# Reshaping a minibinder's interface with ferredoxin

Target, ferredoxin: MAGENLTGQQAISEQAQQSAKKYQILHDRPNCIGCAACAAVAPDFWTMHEDGKSDIVGCKKRDDEWEELDIEEKDFQVNKEAADSCPVNVIHIVNKETGEKII

Starting design, a 68-residue minibinder: SSDEEIAAMAREMAERQMDIIERRPDITKEEALAMDRRTAEKFPEGTFIRKKKEEAARSFAELIRERS

A model of the two together, with the target as the first chain:
């Protein structure tokens, strides 16, 4: 019975996918100046909104308008470069396993 | 002209940058300028975004001098 195992298989897949996302990107969007460098450096993860600020593609937006996205290790370097491009330091990356604030 | 449009956008970005940096002591104006210059260098010479980023860095440097 393959059908009765589908719910268990989906739960395992979601847990494995969540475990693989070792880093979290945080975006202090209220203080973004709209330089567009993050979107140019990492277009798969950053896009420009009509209000002139950038957004993380697929993010969770908090009540304080900060944005969050959990990412896998393979996506760390390009987002680190996006964060390094921000002259007002509004893009942060945290190692979720250690709690280390990398930027 | 498009050069004038780039300069106007760059000045506006630099003024926003200055306003934020002055309210946030966790990064200095000099650090922000260095990041602007490093960021510009990531884009190929002659591209629109490289020229725009270079103008923004120049405008921010001018604001630092004006407010010193």
């Amino acid at each position: 019975m393959a059908g009765e195992n589908l719910t268990g298989q989906q739960a395992i897949s979601e847990q494995a996918q969540q475990s693989a996302k070792k880093y979290q990107i945080l975006h202090d969007r209220p203080n973004c100046i709209g330089c567009a460098a993050c979107a140019a450096v990492a277009p798969d993860f950053w896009t420009m909104h009509e209000d002139g600020k950038s957004d993380i593609v697929g993010c969770k937006k908090r009540d304080d308008e900060w944005e969050e996205l959990d990412i896998e290790e393979k996506d760390f370097q390009v987002n680190k470069e996006a964060a390094d491009s921000c002259p007002v330091n509004v893009i942060h990356i945290v190692n979720k396993e250690t709690g280390e604030k990398i930027i | 002209s498009s050069d004038e449009e780039i300069a106007a956008m760059a000045r506006e970005m630099a003024e926003r940058q200055m306003d934020i940096i002055e309210r946030r002591p966790d990064i200095t104006k000099e650090e922000a300028l260095a990041m602007d210059r490093r960021t510009a260098e990531k884009f190929p010479e002659g591209t629109f975004i490289r020229k725009k980023k270079e103008e923004a860095a120049r405008s921010f440097a001018e604001l630092i001098r004006e407010r010193s």

The site centres on two target loops, one carrying I33 and C35, the other running from C86 through P87, V88 and N89 to V90. Neighbouring helices supply a hydrophobic patch (A37, A40, V41) and a polar, acidic edge (E81, D84, S85).

Initially, the binder's first helix lies against target N31, I33, C35, P87 and V88, its second meets S85 and P87, and its F43 and I49 cover the hydrophobic patch. All structures and binding effects described here are computed, not measured. Each mutant carries replacements in the binder and is compared with the incumbent, the best design so far.

## 1. R24->F

How does R24->F affect the thermodynamic favourability of binding?

Prediction: It goes down. Binder R24 sits in a loop and only grazes target V88, N89 and V90. The mutant cannot be placed confidently, but phenylalanine may suffer from offering that loop no hydrogen-bond donor.

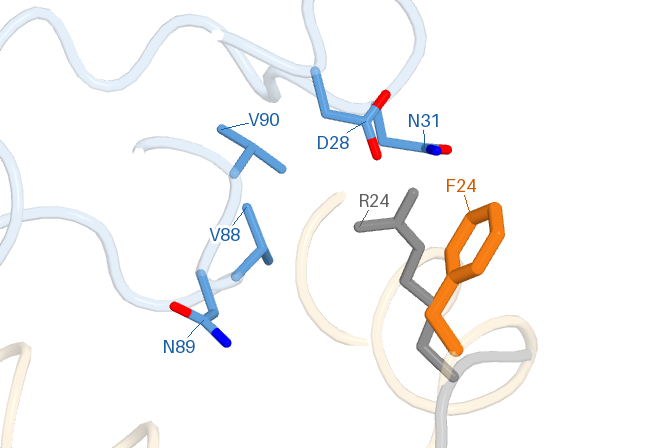
R24->F overlaid on the earlier pose near target V88, N89 and V90, with the old side chain gray, the new one orange and target residues blue. Dashes in these pictures mark polar contacts in a single prediction; the discussion ignores those that don't recur across predictions.

## 2. K42->L

Does K42->L compromise binding relative to the incumbent?

Prediction: Yes, severely. K42, in the binder's second helix, lightly touches target E81 and D84. No reliable pose emerges with leucine; losing a positive charge beside these acids is a plausible cause.

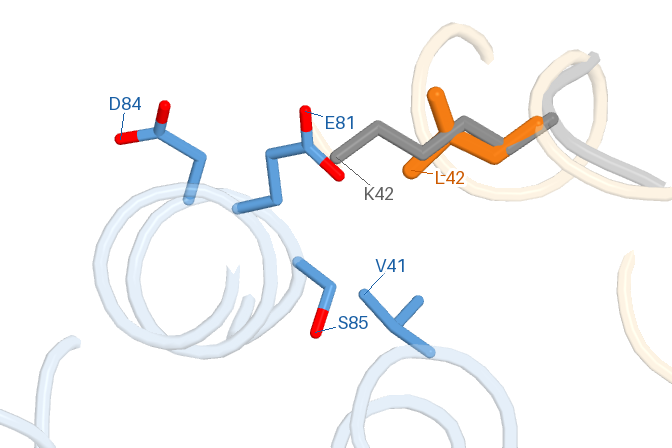
K42->L overlaid on the earlier pose, with target E81, D84 and S85.

## 3. K53->A

True or false: K53->A would boost the binder's affinity.

Prediction: False; affinity goes down. Binder K53, in the third helix, brushes target C35 and A37. The mutant's placement is uncertain, but alanine is probably too short to reach them.

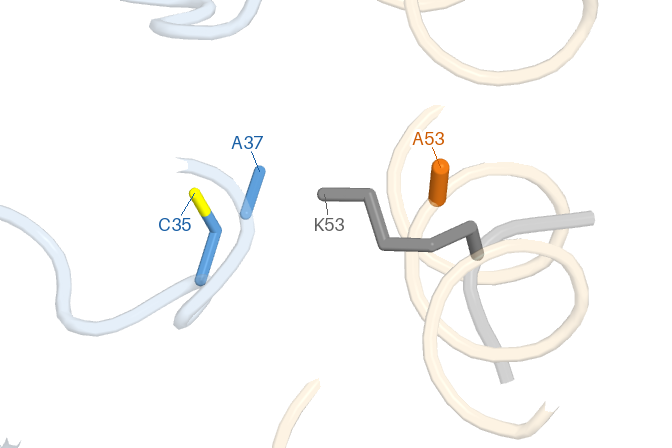
K53->A beside target C35 and A37.

## 4. K42->H

In choosing designs to keep, should we expect K42->H to bind worse than the incumbent?

Prediction: Yes, worse. The new contacts are unresolved. Histidine is polar but shorter than lysine and mostly neutral, which again suggests that target E81 and D84 favour a long, positively charged partner.

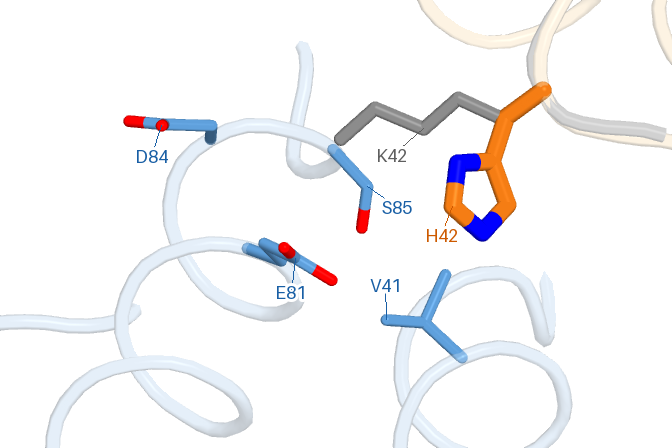
K42->H overlaid on the earlier pose, with target E81, D84 and S85.

## 5. D36->Q

If D36->Q were the only difference from the incumbent, would binding remain the same?

Prediction: No, it would decrease. D36, in the binder's second helix, rests against target P87. The longer, neutral glutamine yields no dependable pose, and the proline contact does not explain why.

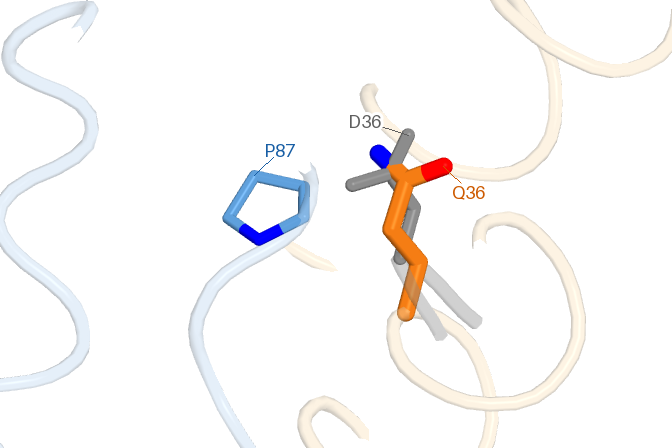
D36->Q beside target P87.

## 6. R16->V

What does R16->V do to the favourability of binding?

Prediction: It falls sharply. From the first helix, binder R16 lies against target I33 and hydrogen-bonds to its backbone. The mutant has no trustworthy placement; valine's short, nonpolar side chain presumably cannot reproduce that contact.

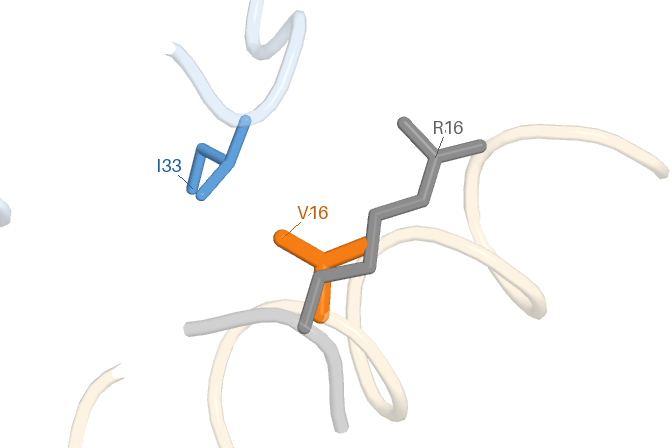
R16->V overlaid on the earlier pose, with target I33.

## 7. M35->H/D36->I/T39->H

Does M35->H/D36->I/T39->H compromise binding?

Prediction: Yes, greatly. In the incumbent's second helix, M35 and D36 meet target P87, while T39 hydrogen-bonds to the backbone of target S85. Rings and a branched hydrophobe may fit this loop poorly, but the new pose is uncertain and no replacement can be singled out.

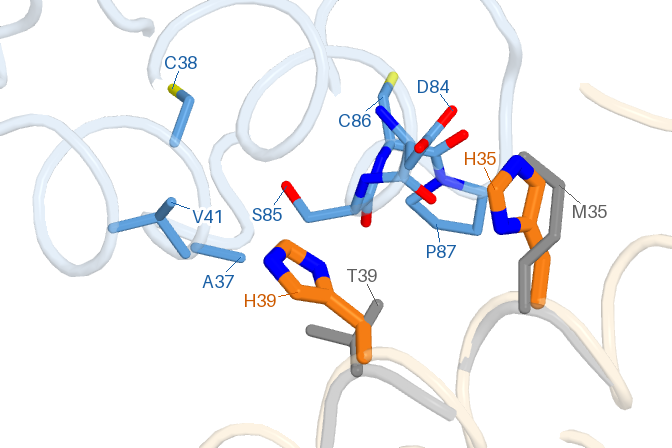
T39->H and M35->H overlaid on the earlier pose, with target D84, S85, C86 and P87.

## 8. R24->Y/I27->F/D36->L

True or false: R24->Y/I27->F/D36->L would raise affinity.

Prediction: False; affinity drops steeply. Binder loop residues R24 and I27 skim the target's P87 to V90 stretch, and binder D36 leans on P87. The mutant cannot be positioned reliably. Positions 24 and 36 have each resisted a single replacement, so either may contribute.

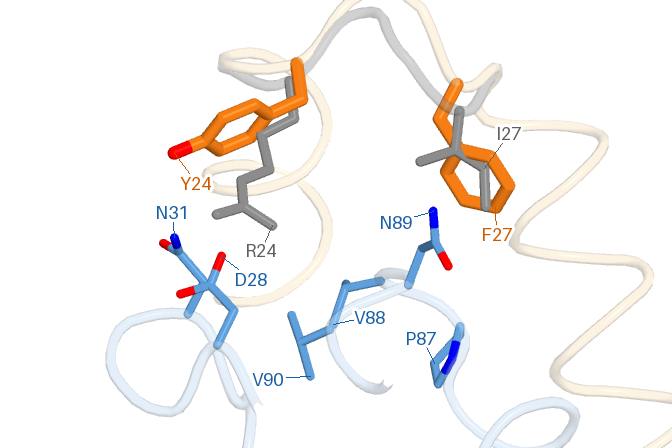
R24->Y and I27->F overlaid on the earlier pose, with target P87, V88, N89 and V90.

## 9. I20->N/R24->H/K53->P

With I20->N/R24->H/K53->P as the only difference, would binding stay level?

Prediction: No, it would decrease greatly. Binder I20, in the first helix, nestles against target N31, I33 and V88, whereas R24 and K53 make only glancing contacts. With no credible new pose, possible causes include a polar asparagine facing hydrophobes, lost positive charges, and proline disrupting the third helix.

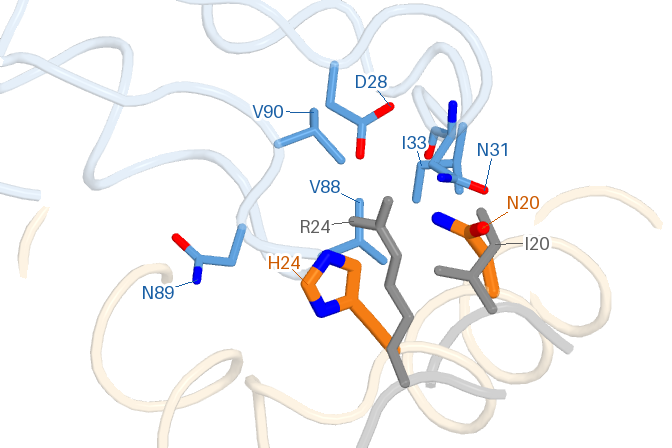
R24->H and I20->N overlaid on the earlier pose, with target N31, I33, V88 and N89.

## 10. Q17->V/I20->F/K42->H

How does the favourability of binding respond to Q17->V/I20->F/K42->H?

Prediction: It goes down. In the binder's first helix, Q17 contacts target I33 and P87, and I20 contacts N31, I33 and V88. How valine and the bulkier phenylalanine would sit is unclear, and K42->H, unfavourable alone, could account for the loss.

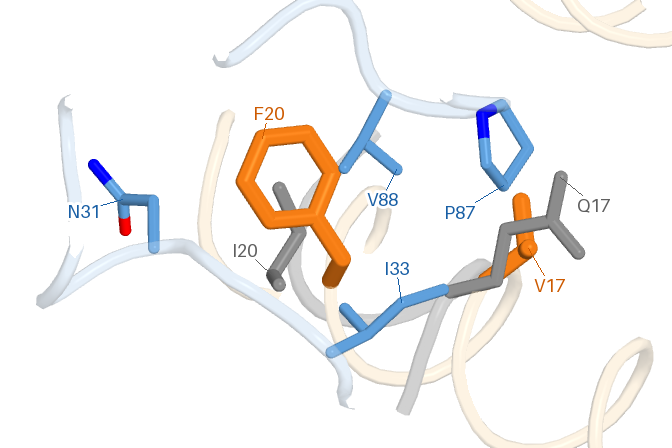
I20->F and Q17->V beside target N31, I33, P87 and V88.

## 11. M35->K

Does M35->K compromise binding relative to the incumbent?

Prediction: No, it is an improvement, and it is carried forward. Binder M35 simply rests on target P87, whereas lysine hydrogen-bonds to target N89 and the C86 backbone. Its similarly flexible chain ends in an amine, which apparently suits the loop's polar groups.

Elsewhere, binder Q17 trades target I33 for V88 and bonds to the P87 backbone, binder K52 bonds to the backbone of target C35, and binder D36 loses its packing against P87.

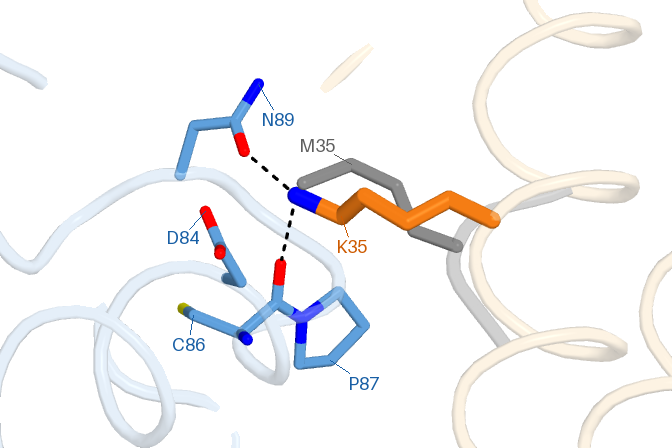
M35->K beside target D84, C86, P87 and N89.

## 12. Q17->L/F43->L/K53->A

True or false: Q17->L/F43->L/K53->A would boost affinity.

Prediction: False; affinity falls far below the incumbent's. Binder Q17 bonds to the backbone of target P87, and the binder's loop residue F43 covers A37, A40 and V41. The new arrangement is uncertain, but leucine offers neither glutamine's amide nor phenylalanine's broad ring, and K53->A has already fared poorly alone.

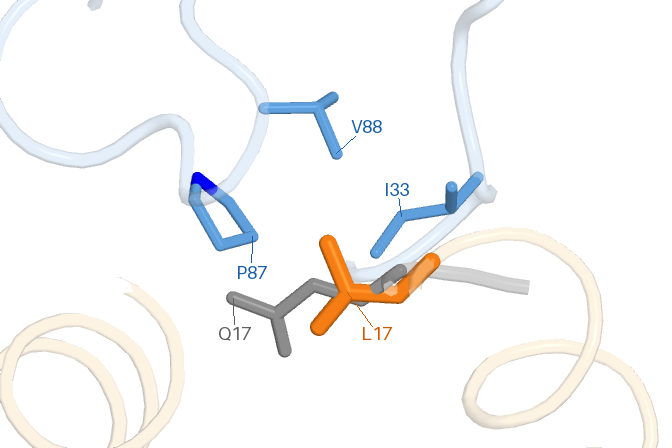
Q17->L beside target I33, P87 and V88.

## 13. D19->E/I20->V/K53->H

If D19->E/I20->V/K53->H were the only difference, would binding remain the same?

Prediction: No, it would increase greatly, and this mutant becomes the incumbent. Where binder K53 made only faint contact, H53 settles against target C35 and A37 and hydrogen-bonds to the C35 backbone. In the binder's first helix, V20 keeps target V88 but gives up N31, while position 19 has no steady contact before or after.

Binder K42 also gains a salt bridge with target E81, T39 a bond to the S85 backbone, and K35 packing against D84. Binder I49 and K52 lose packing against A36 and C35, respectively. Histidine, able to pack and donate a hydrogen bond together, looks influential, but its share is not isolated.

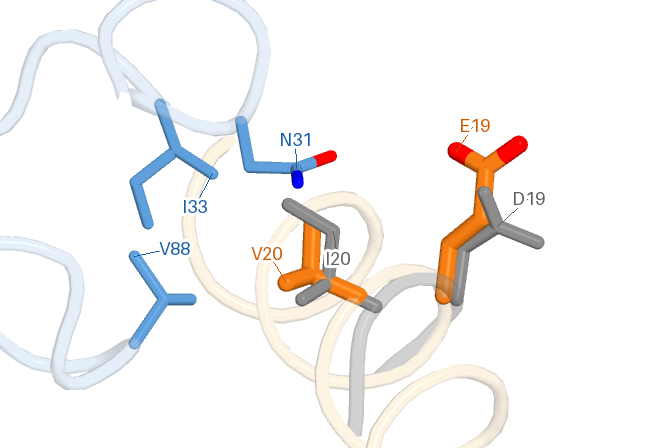
I20->V and D19->E with target N31, I33 and V88.

## 14. I27->N/K42->Q/H53->V

When deciding what to keep, should we expect I27->N/K42->Q/H53->V to bind worse?

Prediction: Yes, far worse. Neutral Q42 loses the salt bridge to target E81, and V53 loses the backbone bond and close packing at target C35. Binder position 27 remains marginal. Binder Q17 and R24 also lose bonds to the target's P87 and V88 backbones, and new contacts, including an R24 salt bridge to target D28, apparently cannot compensate.

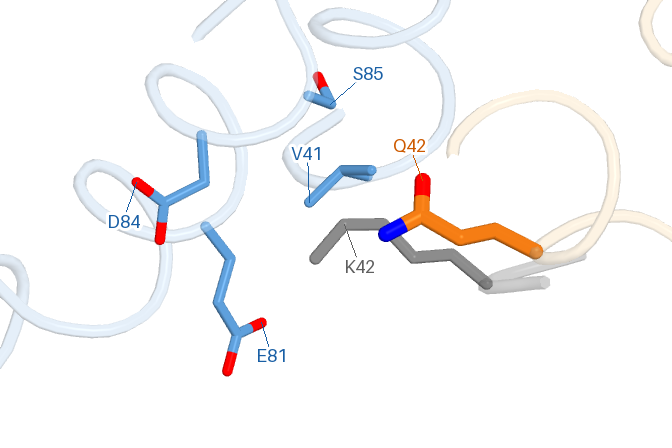
K42->Q beside target V41, E81, D84 and S85.

## 15. I21->M/R24->K/D36->M

Would binding be unchanged if I21->M/R24->K/D36->M were the only difference?

Prediction: No, it would fall sharply. In the incumbent, R24 hydrogen-bonds to the backbones of target V88 and N89. Lysine keeps the charge but loses these bonds, suggesting that arginine's forked head matters. Binder M21 loses a faint contact, M36 still just grazes target P87, and H53 slips off target A37, so the cause may be shared.

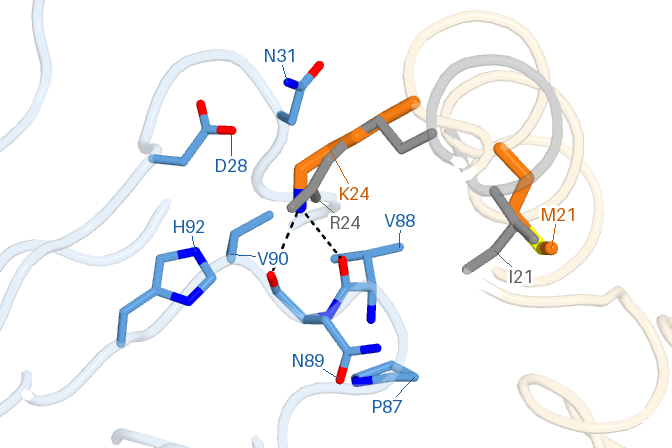
R24->K and I21->M with target D28, P87, V88 and N89.

## 16. R16->Y/I27->L/K35->D

How is the favourability of binding affected by R16->Y/I27->L/K35->D?

Prediction: It goes down a long way. Binder Y16 retains contact with target I33, and L27 gains packing against V88 and N89. However, D35 loses lysine's hold on target D84, C86 and N89. A short, negative side chain near acidic D84 is the likeliest problem, although it is not tested alone.

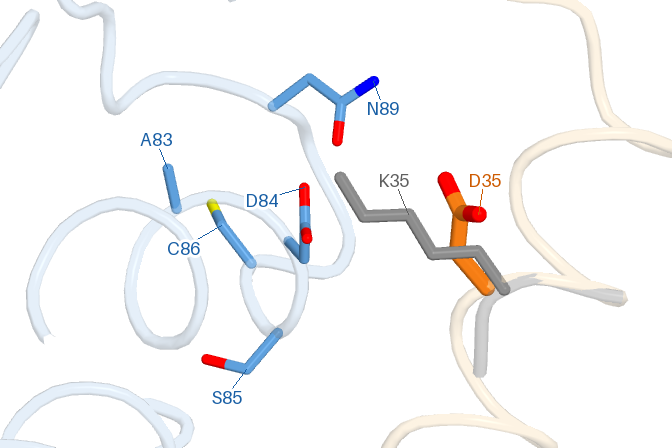
K35->D with target D84, C86 and N89.

## 17. T39->I/F43->L/K52->L

Does T39->I/F43->L/K52->L compromise binding?

Prediction: Yes, severely. Binder I39 lies against target S85 and P87 but lacks threonine's backbone bond. L43 retreats from the hydrophobic patch to a light touch on A40, and L52, in the third helix, loses the bond to target C35. Binder K42's salt bridge also disappears. These losses seem to outweigh new contacts from binder I21 and K35.

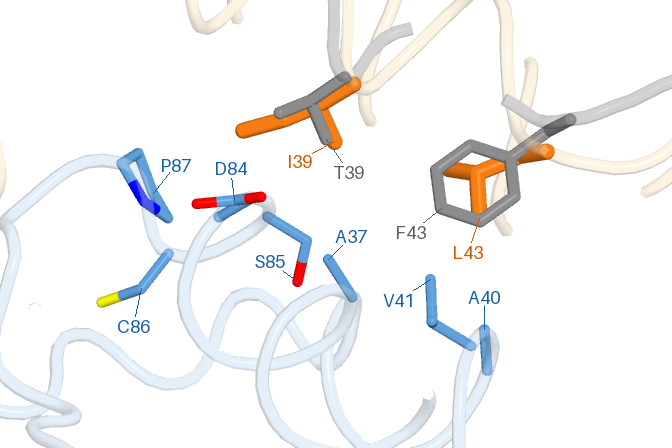
T39->I and F43->L with target A37, A40, V41, S85 and P87.

## What this target wants from a binder

The best design carries D19->E/I20->V/M35->K/K53->H. It has a confidently modelled interface and is predicted to bind far better than the start.

Final sequence: SSDEEIAAMAREMAERQMEVIERRPDITKEEALAKDRRTAEKFPEGTFIRKKHEEAARSFAELIRERS

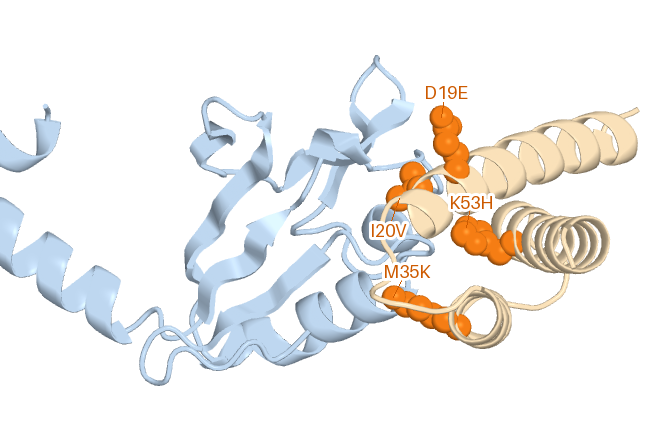
The final complex, with the target pale blue, the binder pale orange and side chains that differ from the start as orange spheres.

The predictions favour hydrogen-bond donors that reach the target's exposed backbone: binder Q17 to P87, R24 to V88 and N89, K35 to C86, T39 to S85, and K52 and H53 to C35. They also favour long, positive side chains at binder positions 35 and 42, beside target D84 and E81. Of the retained replacements, only M35->K is shown to help on its own.

Packing completes the modelled interface, with the binder's aromatic F43 over target A37, A40 and V41, M13 on C35, R16 on I33 and a compact V20 on V88. Binder R23 adds a hydrogen bond to target N31.

The predictions disfavour exchanging the binder's donors for hydrophobes, neutralising position 42 or shortening R16 to valine. Combined replacements also argue against an acid at 35 or leucine at 43. Even light contacts deserve care, since single replacements at binder R24, K42 and K53 each weaken predicted binding.